The target was toluene tolerance protein.

Target sequence: MRVIDYPSYLQLRDNAEVLEADGHGDKVLRLRDGSFLKLFRRKRLISSAALFPYAERFARNASELARRGIVCPKVLDVLRIPHIQRDAVHYEPLPGQTLRQLDRNDPECGDAVRTQLGELIAALHAKGVYFRSLHLGNVVRTPEGRMGLIDIADLRVQRSALSAAQRIRNFKHLLRYEQDRTWFLDDSEHLVLKAYLRSSQVHWTLEQLLKQLQLD

Starting nanobody: QVQLQESGGGLVQAGGSLRLSCAVSGSTFTFDVMGWYRQAPGKQREFVASIRSDGRTNYRDSVKGRFTISRDNAKNTVYLQMNSLKPEDTAVYYCNAAKMGPAGHSGDEDYWGQGTQVTVSS

Predicted starting complex, target first:
Amino acid sequence: MRVIDYPSYLQLRDNAEVLEADGHGDKVLRLRDGSFLKLFRRKRLISSAALFPYAERFARNASELARRGIVCPKVLDVLRIPHIQRDAVHYEPLPGQTLRQLDRNDPECGDAVRTQLGELIAALHAKGVYFRSLHLGNVVRTPEGRMGLIDIADLRVQRSALSAAQRIRNFKHLLRYEQDRTWFLDDSEHLVLKAYLRSSQVHWTLEQLLKQLQLD
Amino acid sequence: QVQLQESGGGLVQAGGSLRLSCAVSGSTFTFDVMGWYRQAPGKQREFVASIRSDGRTNYRDSVKGRFTISRDNAKNTVYLQMNSLKPEDTAVYYCNAAKMGPAGHSGDEDYWGQGTQVTVSS
Repeated sequence: MRVIDYPSYLQLRDNAEVLEADGHGDKVLRLRDGSFLKLFRRKRLISSAALFPYAERFARNASELARRGIVCPKVLDVLRIPHIQRDAVHYEPLPGQTLRQLDRNDPECGDAVRTQLGELIAALHAKGVYFRSLHLGNVVRTPEGRMGLIDIADLRVQRSALSAAQRIRNFKHLLRYEQDRTWFLDDSEHLVLKAYLRSSQVHWTLEQLLKQLQLD
Repeated sequence: QVQLQESGGGLVQAGGSLRLSCAVSGSTFTFDVMGWYRQAPGKQREFVASIRSDGRTNYRDSVKGRFTISRDNAKNTVYLQMNSLKPEDTAVYYCNAAKMGPAGHSGDEDYWGQGTQVTVSS
């Protein structure tokens, strides 16, 4: 993690567009060269999960995803900015649209997108990627037709494939978003879940999976 | 605070018509997409129709030709004209409005109404 002073931070953000902010300040900036800067508040309350700064988690997770052939943003630098009590990740964003944006802008390709998402989730679970923030706003389809993950600071990577319980819990995370739930279920066609089952080593029928998700 | 308020629901016989309206208050911007979803008892919420700020529409197949969505951007209001209603159209209809974040960023904002009941008797 590289430490920068306040003048260097101000120069880095010169003419930046604020893409996201909250009551504690800016969260995501688009820099003038098109790269992104994501700012993280330094935590004062410590749990075992918060021992690593989120900016370092983002960078580590990007490396772990790349090793697994999972598309994600390219990390350029990890910064500590003491003057504003923030850590930051500087990265090249994924080009393209999130699946929420794609659904709203071009719903006619929804069946192919659902199939591709099911295949992606199967790969994530098989490769031990547990992404609690997995939702349609954190999956981007690139112009080349690949799918990648964004906002990856809170995902966990483990050596073995996800357990059955982890897989079910991960689907439940996604289904809590009403908008995403409607698209995901697709009038009971279940294309995402069908593609998932075809692409994974689990021995569930669709009916068993629907029951576990409380969708029967 | 952004608030969506549906109106125009009610009881109608099969083959009849209803016009739903959804007025948005508390917003200073035009939404990129507005639309209607519905939920029948014991079923999942499902998409019905949407309309973009540029006027492009999308419909669930089972309502194409019977339902027409329209919007008035100046009034921040979306409408659903429902014709040739069937008992299977019985549901609570929810208005949705969305502001899309920058391309490739997860800053999308969705807003939902509390719903209006539509009941189609046979």

All structures and binding effects described here were computational predictions, untested by experiment.

## Trial 1: Arg56His, Met100Glu, Asp108Trp

In the nanobody's CDR3, Met100 lay against target Gln101 and Arg104, while Asp108 grazed target Thr98, Arg100 and Gln101. In CDR2, Arg56 just reached target Asn105. Mutating all three reduced predicted binding, so the starting design remained the parent. No reliable pose emerged, but bulky tryptophan may have crowded the target helix carrying Gln101 and Arg104.

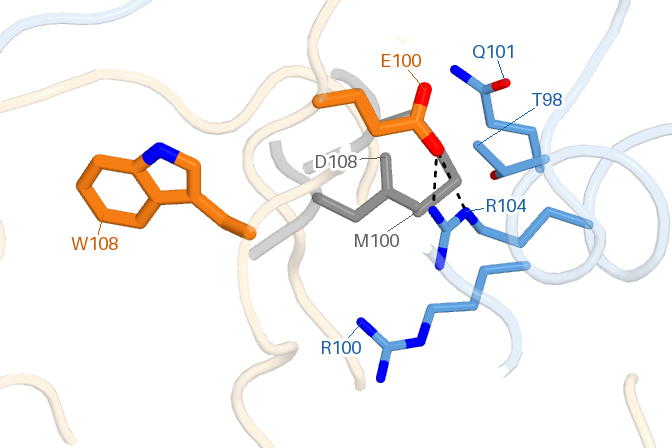
Met100Glu and Asp108Trp, with old side chains in gray, new ones in orange, and target Thr98, Arg100, Gln101 and Arg104 in blue. The close-ups each come from a single predicted structure, whose polar contacts are dashed; some don't hold up in repeat predictions, and the text doesn't count them.

## Trial 2: Ser106Ala, Asp108Tyr

The binder's Ser106 hydrogen-bonded to target Asn138, and its Asp108 brushed that same helix. With alanine and tyrosine in their places, predicted binding was reduced. The new contacts were uncertain. Losing serine's hydroxyl could have mattered, as could replacing an acid near the target's arginines.

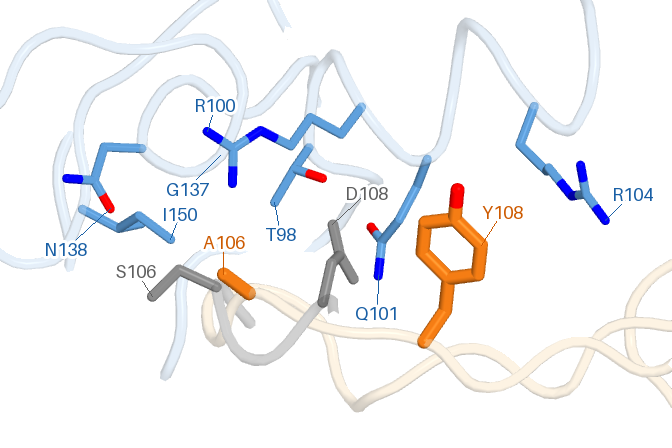
Ser106Ala and Asp108Tyr with target Arg100, Gln101, Arg104 and Asn138.

## Trial 3: Gly104Tyr, His105Tyr

Two CDR3 neighbors became tyrosines. Gly104 had used its backbone to hydrogen-bond with target Gly96 and Gln101. His105 had rested on target Val28 and bonded to target Glu20, with a backbone bond to Gln101 as well. Predicted binding was greatly reduced, and the variant could not be placed with confidence. Glycine allows bends that other residues resist, so the loop may have lost its fit.

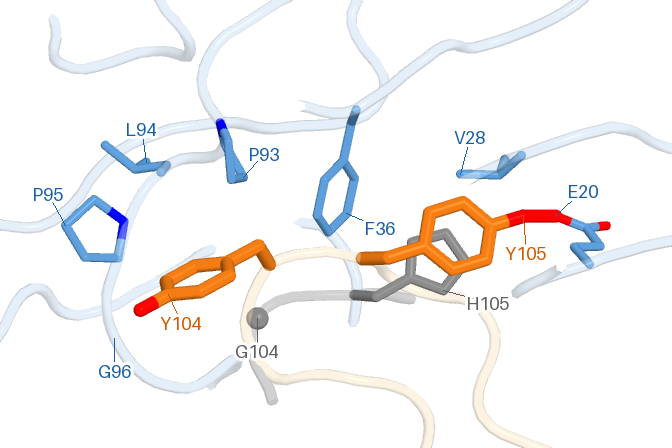
Gly104Tyr and His105Tyr with target Glu20, Val28, Phe36 and Gly96.

## Trial 4: Val33Tyr, Pro102Tyr, His105Asn

Val33, in CDR1, leaned on target Arg104. In CDR3, Pro102 sat on target Leu19, and His105 met target Glu20 and Val28. These mutations reduced predicted binding and left no trustworthy pose. Plausibly, the tyrosines were too large for sites held by compact residues, or asparagine could not stand in for histidine's ring.

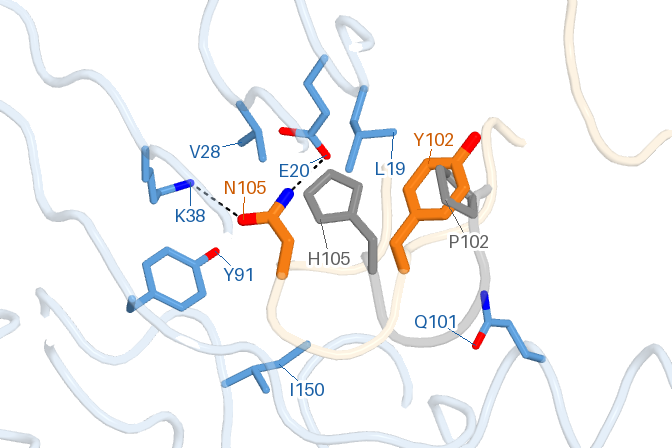
His105Asn and Pro102Tyr with target Leu19, Glu20, Val28 and Gln101.

## Trial 5: Val33Ile, Ala103Gly, His105Ala

Here the binder's Ala103, which skimmed target Gly96 and Gln101, changed along with Val33, on target Arg104, and His105, bonded to target Glu20. The result was reduced predicted binding. Without a dependable structure we could only infer why: alanine cannot make histidine's side-chain hydrogen bond, and an extra glycine may have loosened the loop.

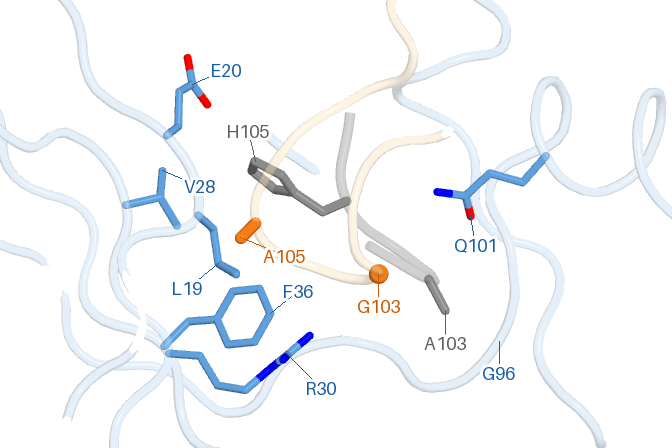
His105Ala and Ala103Gly, laid onto the parent's pose, with target Glu20, Val28, Gly96 and Gln101.

## Trial 6: Arg52Ser, Glu109Lys

Arg52, in CDR2, hydrogen-bonded to the backbone of target Asn105, whereas Glu109, in CDR3, had no lasting partner on the target. Predicted binding improved, and both mutations passed into the new parent.

Neither new residue touched the target consistently, and binder Asn96 lost its hydrogen bond to target Arg104, so the contacts did not explain the gain. A change in loop shape or charge distribution was possible, but neither mutation was tested alone.

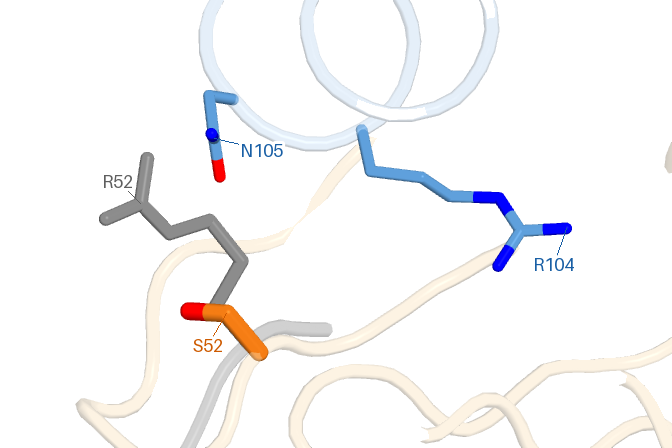
Arg52Ser with target Arg104 and Asn105.

## Trial 7: Val33His, Met100Gly, Asp108His

In this parent, Val33 and Met100 both pressed against target Arg104. Met100 also touched target Gln101, to which binder Asp108 now hydrogen-bonded. Replacing the three sharply reduced predicted binding. No clear pose was found; stripping away methionine's side chain while altering the other two probably left the target helix poorly supported.

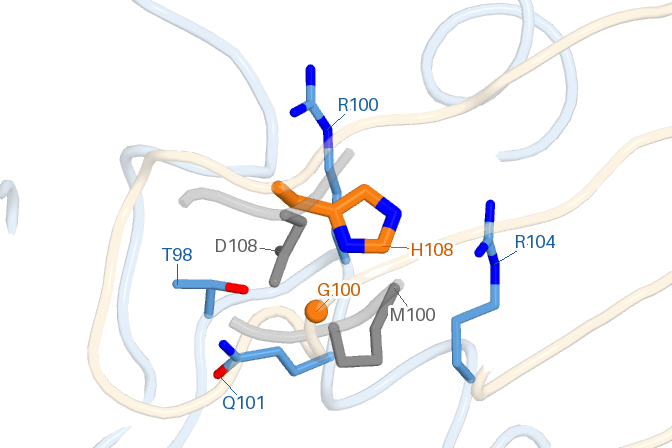
Asp108His and Met100Gly, laid onto the parent's pose, with target Thr98, Arg100, Gln101 and Arg104.

## Trial 8: Asn58Gln, Asp108Ile

Asn58, in CDR2, rested against target Pro107, and binder Asp108 bonded to target Gln101. This pair brought a large reduction in predicted binding, with the interface unresolved. Isoleucine's side chain cannot hydrogen-bond, which likely suited this polar patch poorly, although the longer glutamine could also have contributed.

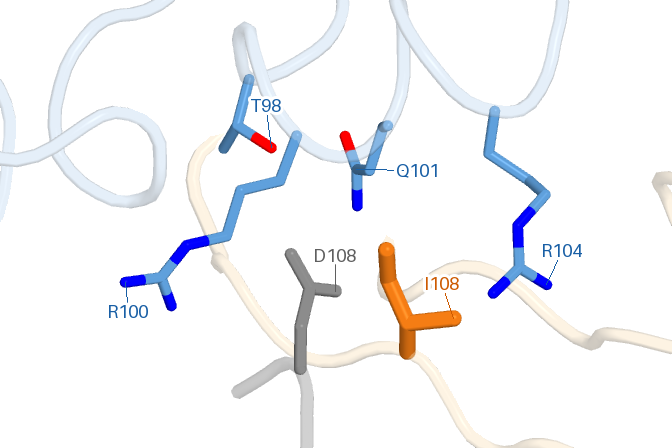
Asp108Ile with target Thr98, Arg100, Gln101 and Arg104.

## Trial 9: Asn96Asp, His105Gln

The binder's Asn96 by now only grazed target Arg104. Its His105 lay on target Leu19 and Val28 and kept its bonds to target Glu20 and Gln101. Predicted binding was strongly reduced. There was no reliable pose to show whether the new acid reached target Arg104. Glutamine can hydrogen-bond, but it lacks the flat ring that may have fitted those hydrophobic side chains.

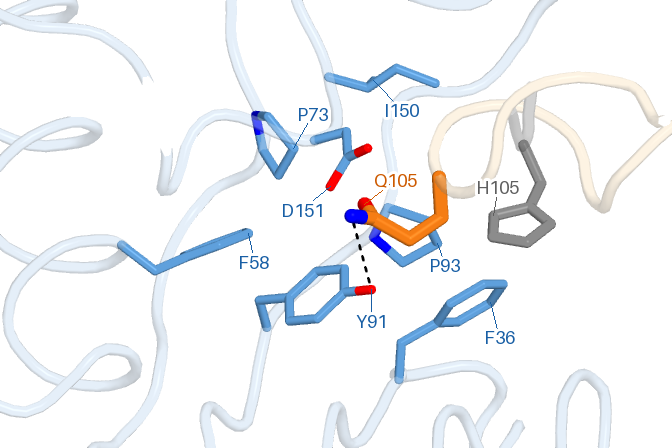
His105Gln with target Phe36, Tyr91, Pro93 and Ile150.

## Trial 10: Gly104Arg, His105Phe, Ser106Asn

Three consecutive binder residues changed: Gly104, bonded to target Gly96 and Gln101; His105, bonded to target Glu20; and Ser106, now against target Gly137. Together the mutations greatly reduced predicted binding, and the new contacts could not be established. Phenylalanine kept a ring but lacked histidine's polar nitrogens, and its enlarged neighbors may have obstructed the loop's close approach.

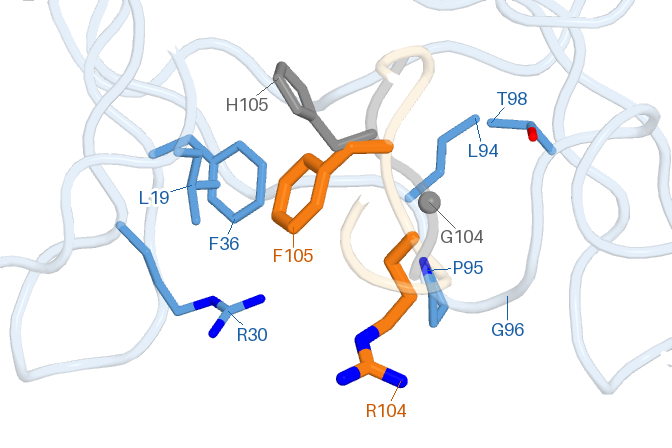
His105Phe and Gly104Arg, laid onto the parent's pose, with target Leu19, Arg30, Phe36 and Gly96.

## Trial 11: Asn58Tyr, Ala98Gly

Binder Asn58 touched target Pro107, while Ala98, early in CDR3, made only glancing contact with target Arg104. Predicted binding was much reduced, and the complex had no convincing arrangement. Tyrosine can stack on proline, but it may not have had room here, or glycine may have made the base of CDR3 too flexible.

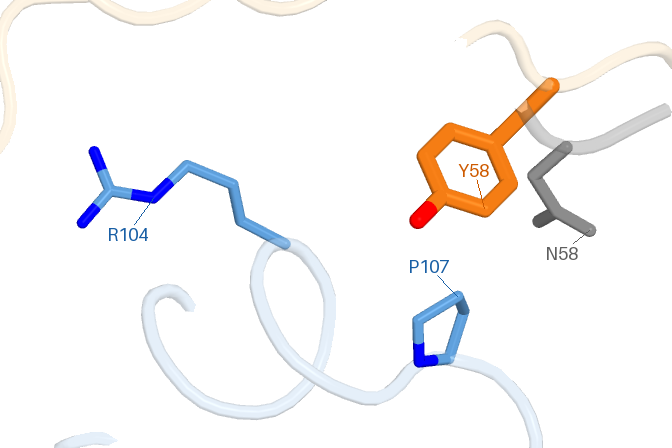
Asn58Tyr with target Arg104 and Pro107.

## Trial 12: Thr30Ile, His105Ser

Thr30, in CDR1, made no persistent target contact, while binder His105 engaged target Leu19, Glu20 and Val28. A large reduction in predicted binding followed. The pose was uncertain, but serine was probably too short to span those strand residues. An indirect effect of isoleucine on CDR1 could not be excluded.

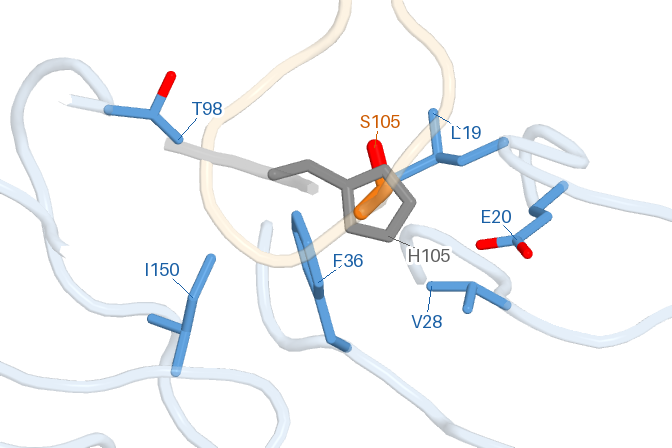
His105Ser with target Leu19, Glu20, Val28 and Phe36.

## Trial 13: Asn58Asp, Asp108Tyr

Binder Asn58, on target Pro107, became an acid, and binder Asp108, bonded to target Gln101, became aromatic. This reduced predicted binding by a wide margin, leaving no dependable pose. Tyrosine at 108 had now fared poorly with two different companion mutations, which suggested, without proving, a preference for a small acid there.

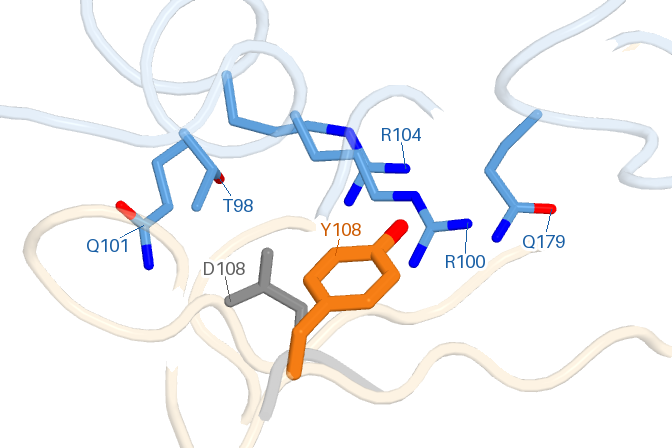
Asp108Tyr, laid onto the parent's pose, with target Thr98, Arg100, Gln101 and Arg104.

## Trial 14: Val33Ile, His105Asn, Ser106Gly

The parent's Val33 met target Arg104, its His105 met target Leu19, Glu20 and Val28, and its Ser106 met target Gly137. Once these were mutated, predicted binding was greatly reduced. The new contacts stayed unclear, though shrinking two adjacent CDR3 side chains plausibly cost both packing and rigidity.

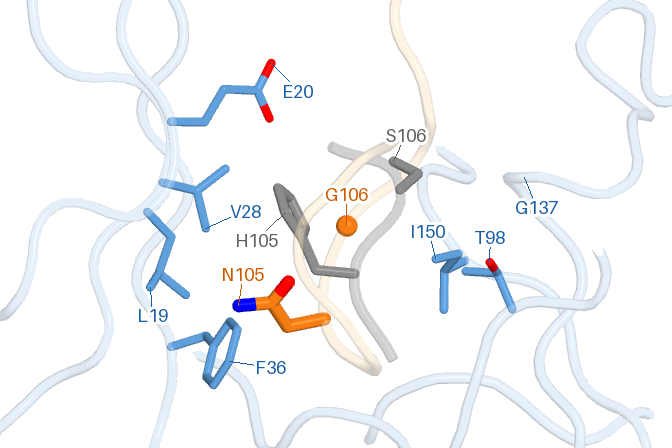
His105Asn and Ser106Gly with target Leu19, Glu20, Val28 and Gly137.

## Trial 15: Ser52Lys, Asp54Gly, Met100Asn

Neither Ser52 nor Asp54, both in CDR2, touched the target consistently, while binder Met100 lay against target Gln101 and Arg104. Predicted binding improved greatly, and this variant became the parent.

Lys52 rested on target Asn105 and hydrogen-bonded to its backbone. Asn100 stayed against target Gln101 and formed a hydrogen bond to target Arg104. In the framework, Arg60 moved its salt bridge from target Asp187 to Asp186, and Phe47 gained a backbone bond to target Asp186. Binder Glu46 now sat near that acid instead of Asp187, still a like-charge pairing, and binder Pro102 lost its backbone bond to target Gln101.

A small amide may have suited the polar helix better than methionine, and lysine offered reach that serine lacked. Gly54 made no steady contact but could have reshaped CDR2, so the credit belonged to the combination.

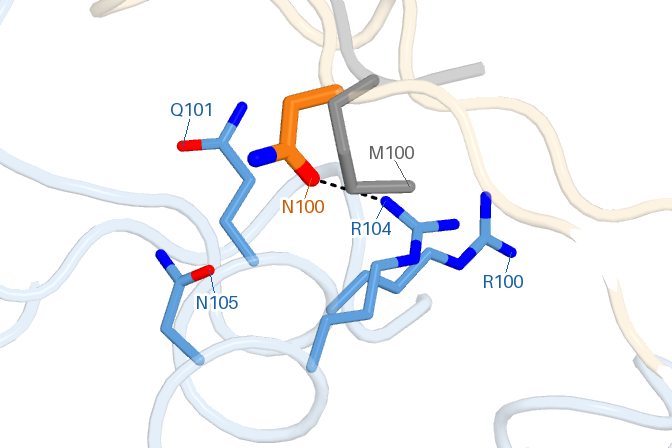
Met100Asn with target Arg100, Gln101, Arg104 and Asn105.

## Trial 16: Asn100Tyr, His105Tyr

Binder Asn100 touched target Gln101 and bonded to target Arg104, while binder His105 covered target Leu19, Glu20 and Val28. With tyrosine at both positions, predicted binding was sharply reduced.

Tyr100 lay against target Arg100 and Gln101 and bonded to the former's backbone. Tyr105 kept the hydrogen bond to target Glu20 and touched target Leu19, Val28 and Phe36. However, position 100's bond to target Arg104 disappeared, as did binder Asp108's packing against target Gln101. The larger rings may have made their contacts at the expense of a better fit along the helix.

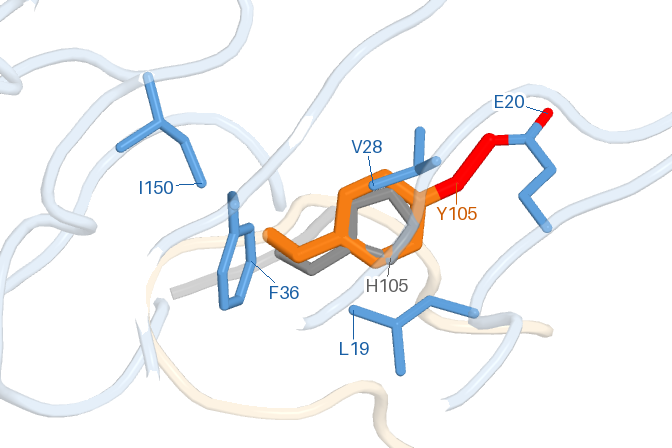
His105Tyr with target Leu19, Glu20, Val28 and Phe36.

## Trial 17: Lys52Thr, Gly104Pro

Binder Lys52 bonded to the backbone of target Asn105. Gly104, in this parent, only brushed target Phe36, Pro93, Leu94, Gly96 and Ile150. The two mutations greatly reduced predicted binding and gave no reliable pose. Threonine probably lacked lysine's reach, but serine had been tolerated there earlier, so proline's restriction of the CDR3 backbone was also a likely contributor.

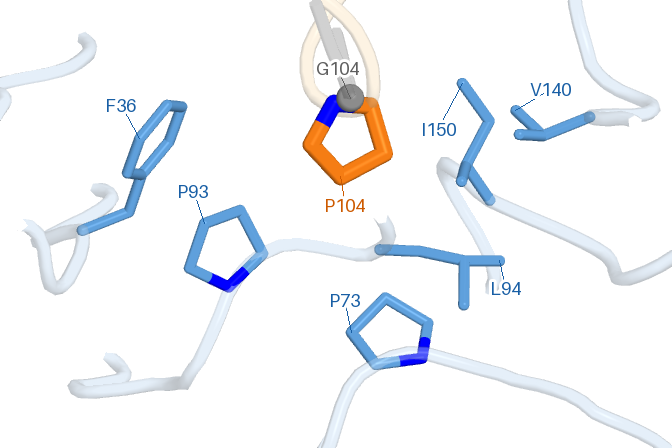
Gly104Pro with target Phe36, Pro93, Leu94 and Ile150.

## The resulting design

The best design overall came from trial 15. It differed from the start by Arg52Lys, Asp54Gly, Met100Asn and Glu109Lys, with greatly improved predicted binding and a confidently modeled interface.

Final nanobody: QVQLQESGGGLVQAGGSLRLSCAVSGSTFTFDVMGWYRQAPGKQREFVASIKSGGRTNYRDSVKGRFTISRDNAKNTVYLQMNSLKPEDTAVYYCNAAKNGPAGHSGDKDYWGQGTQVTVSS

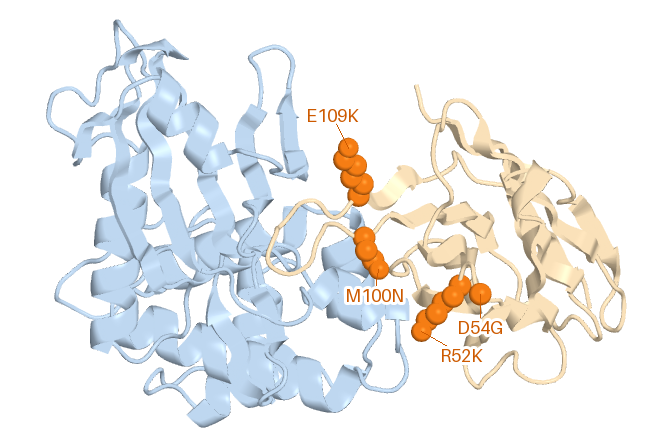
The final complex, with the target in pale blue, the binder in pale orange and side chains that differ from the start as orange spheres.

So what did this target want from a binder? Around target Arg100 to Asn105, the predictions favored polar partners: a small amide at binder position 100, aspartates at 108 and 110 forming salt bridges with target Arg104, and a long lysine at 52 reaching target Asn105. The binder's compact Val33 and Ala98 also lay against that arginine, while its Asn58 met target Pro107.

Toward the target's strands, they favored keeping binder Pro102 on target Leu19, glycine at 104, and histidine at 105, whose ring combined packing with a hydrogen bond to target Glu20. Next door, a small serine at 106 bonded to target Asn138. The framework contributed too, although it was never mutated: Tyr37 and Trp112 lay against the target helix around Glu178 to Thr182, and Arg45 and Arg60 paired with target Glu178 and Asp186.

The predictions disfavored every variant that replaced binder Val33, Asn58, Gly104, His105 or Asp108, and every one that put a large aromatic residue into CDR3. Because mutations always came in groups, these were patterns rather than verdicts on single residues. What they favored overall was preserving the binder's loop from 101 to 108 and tuning polarity and charge around it.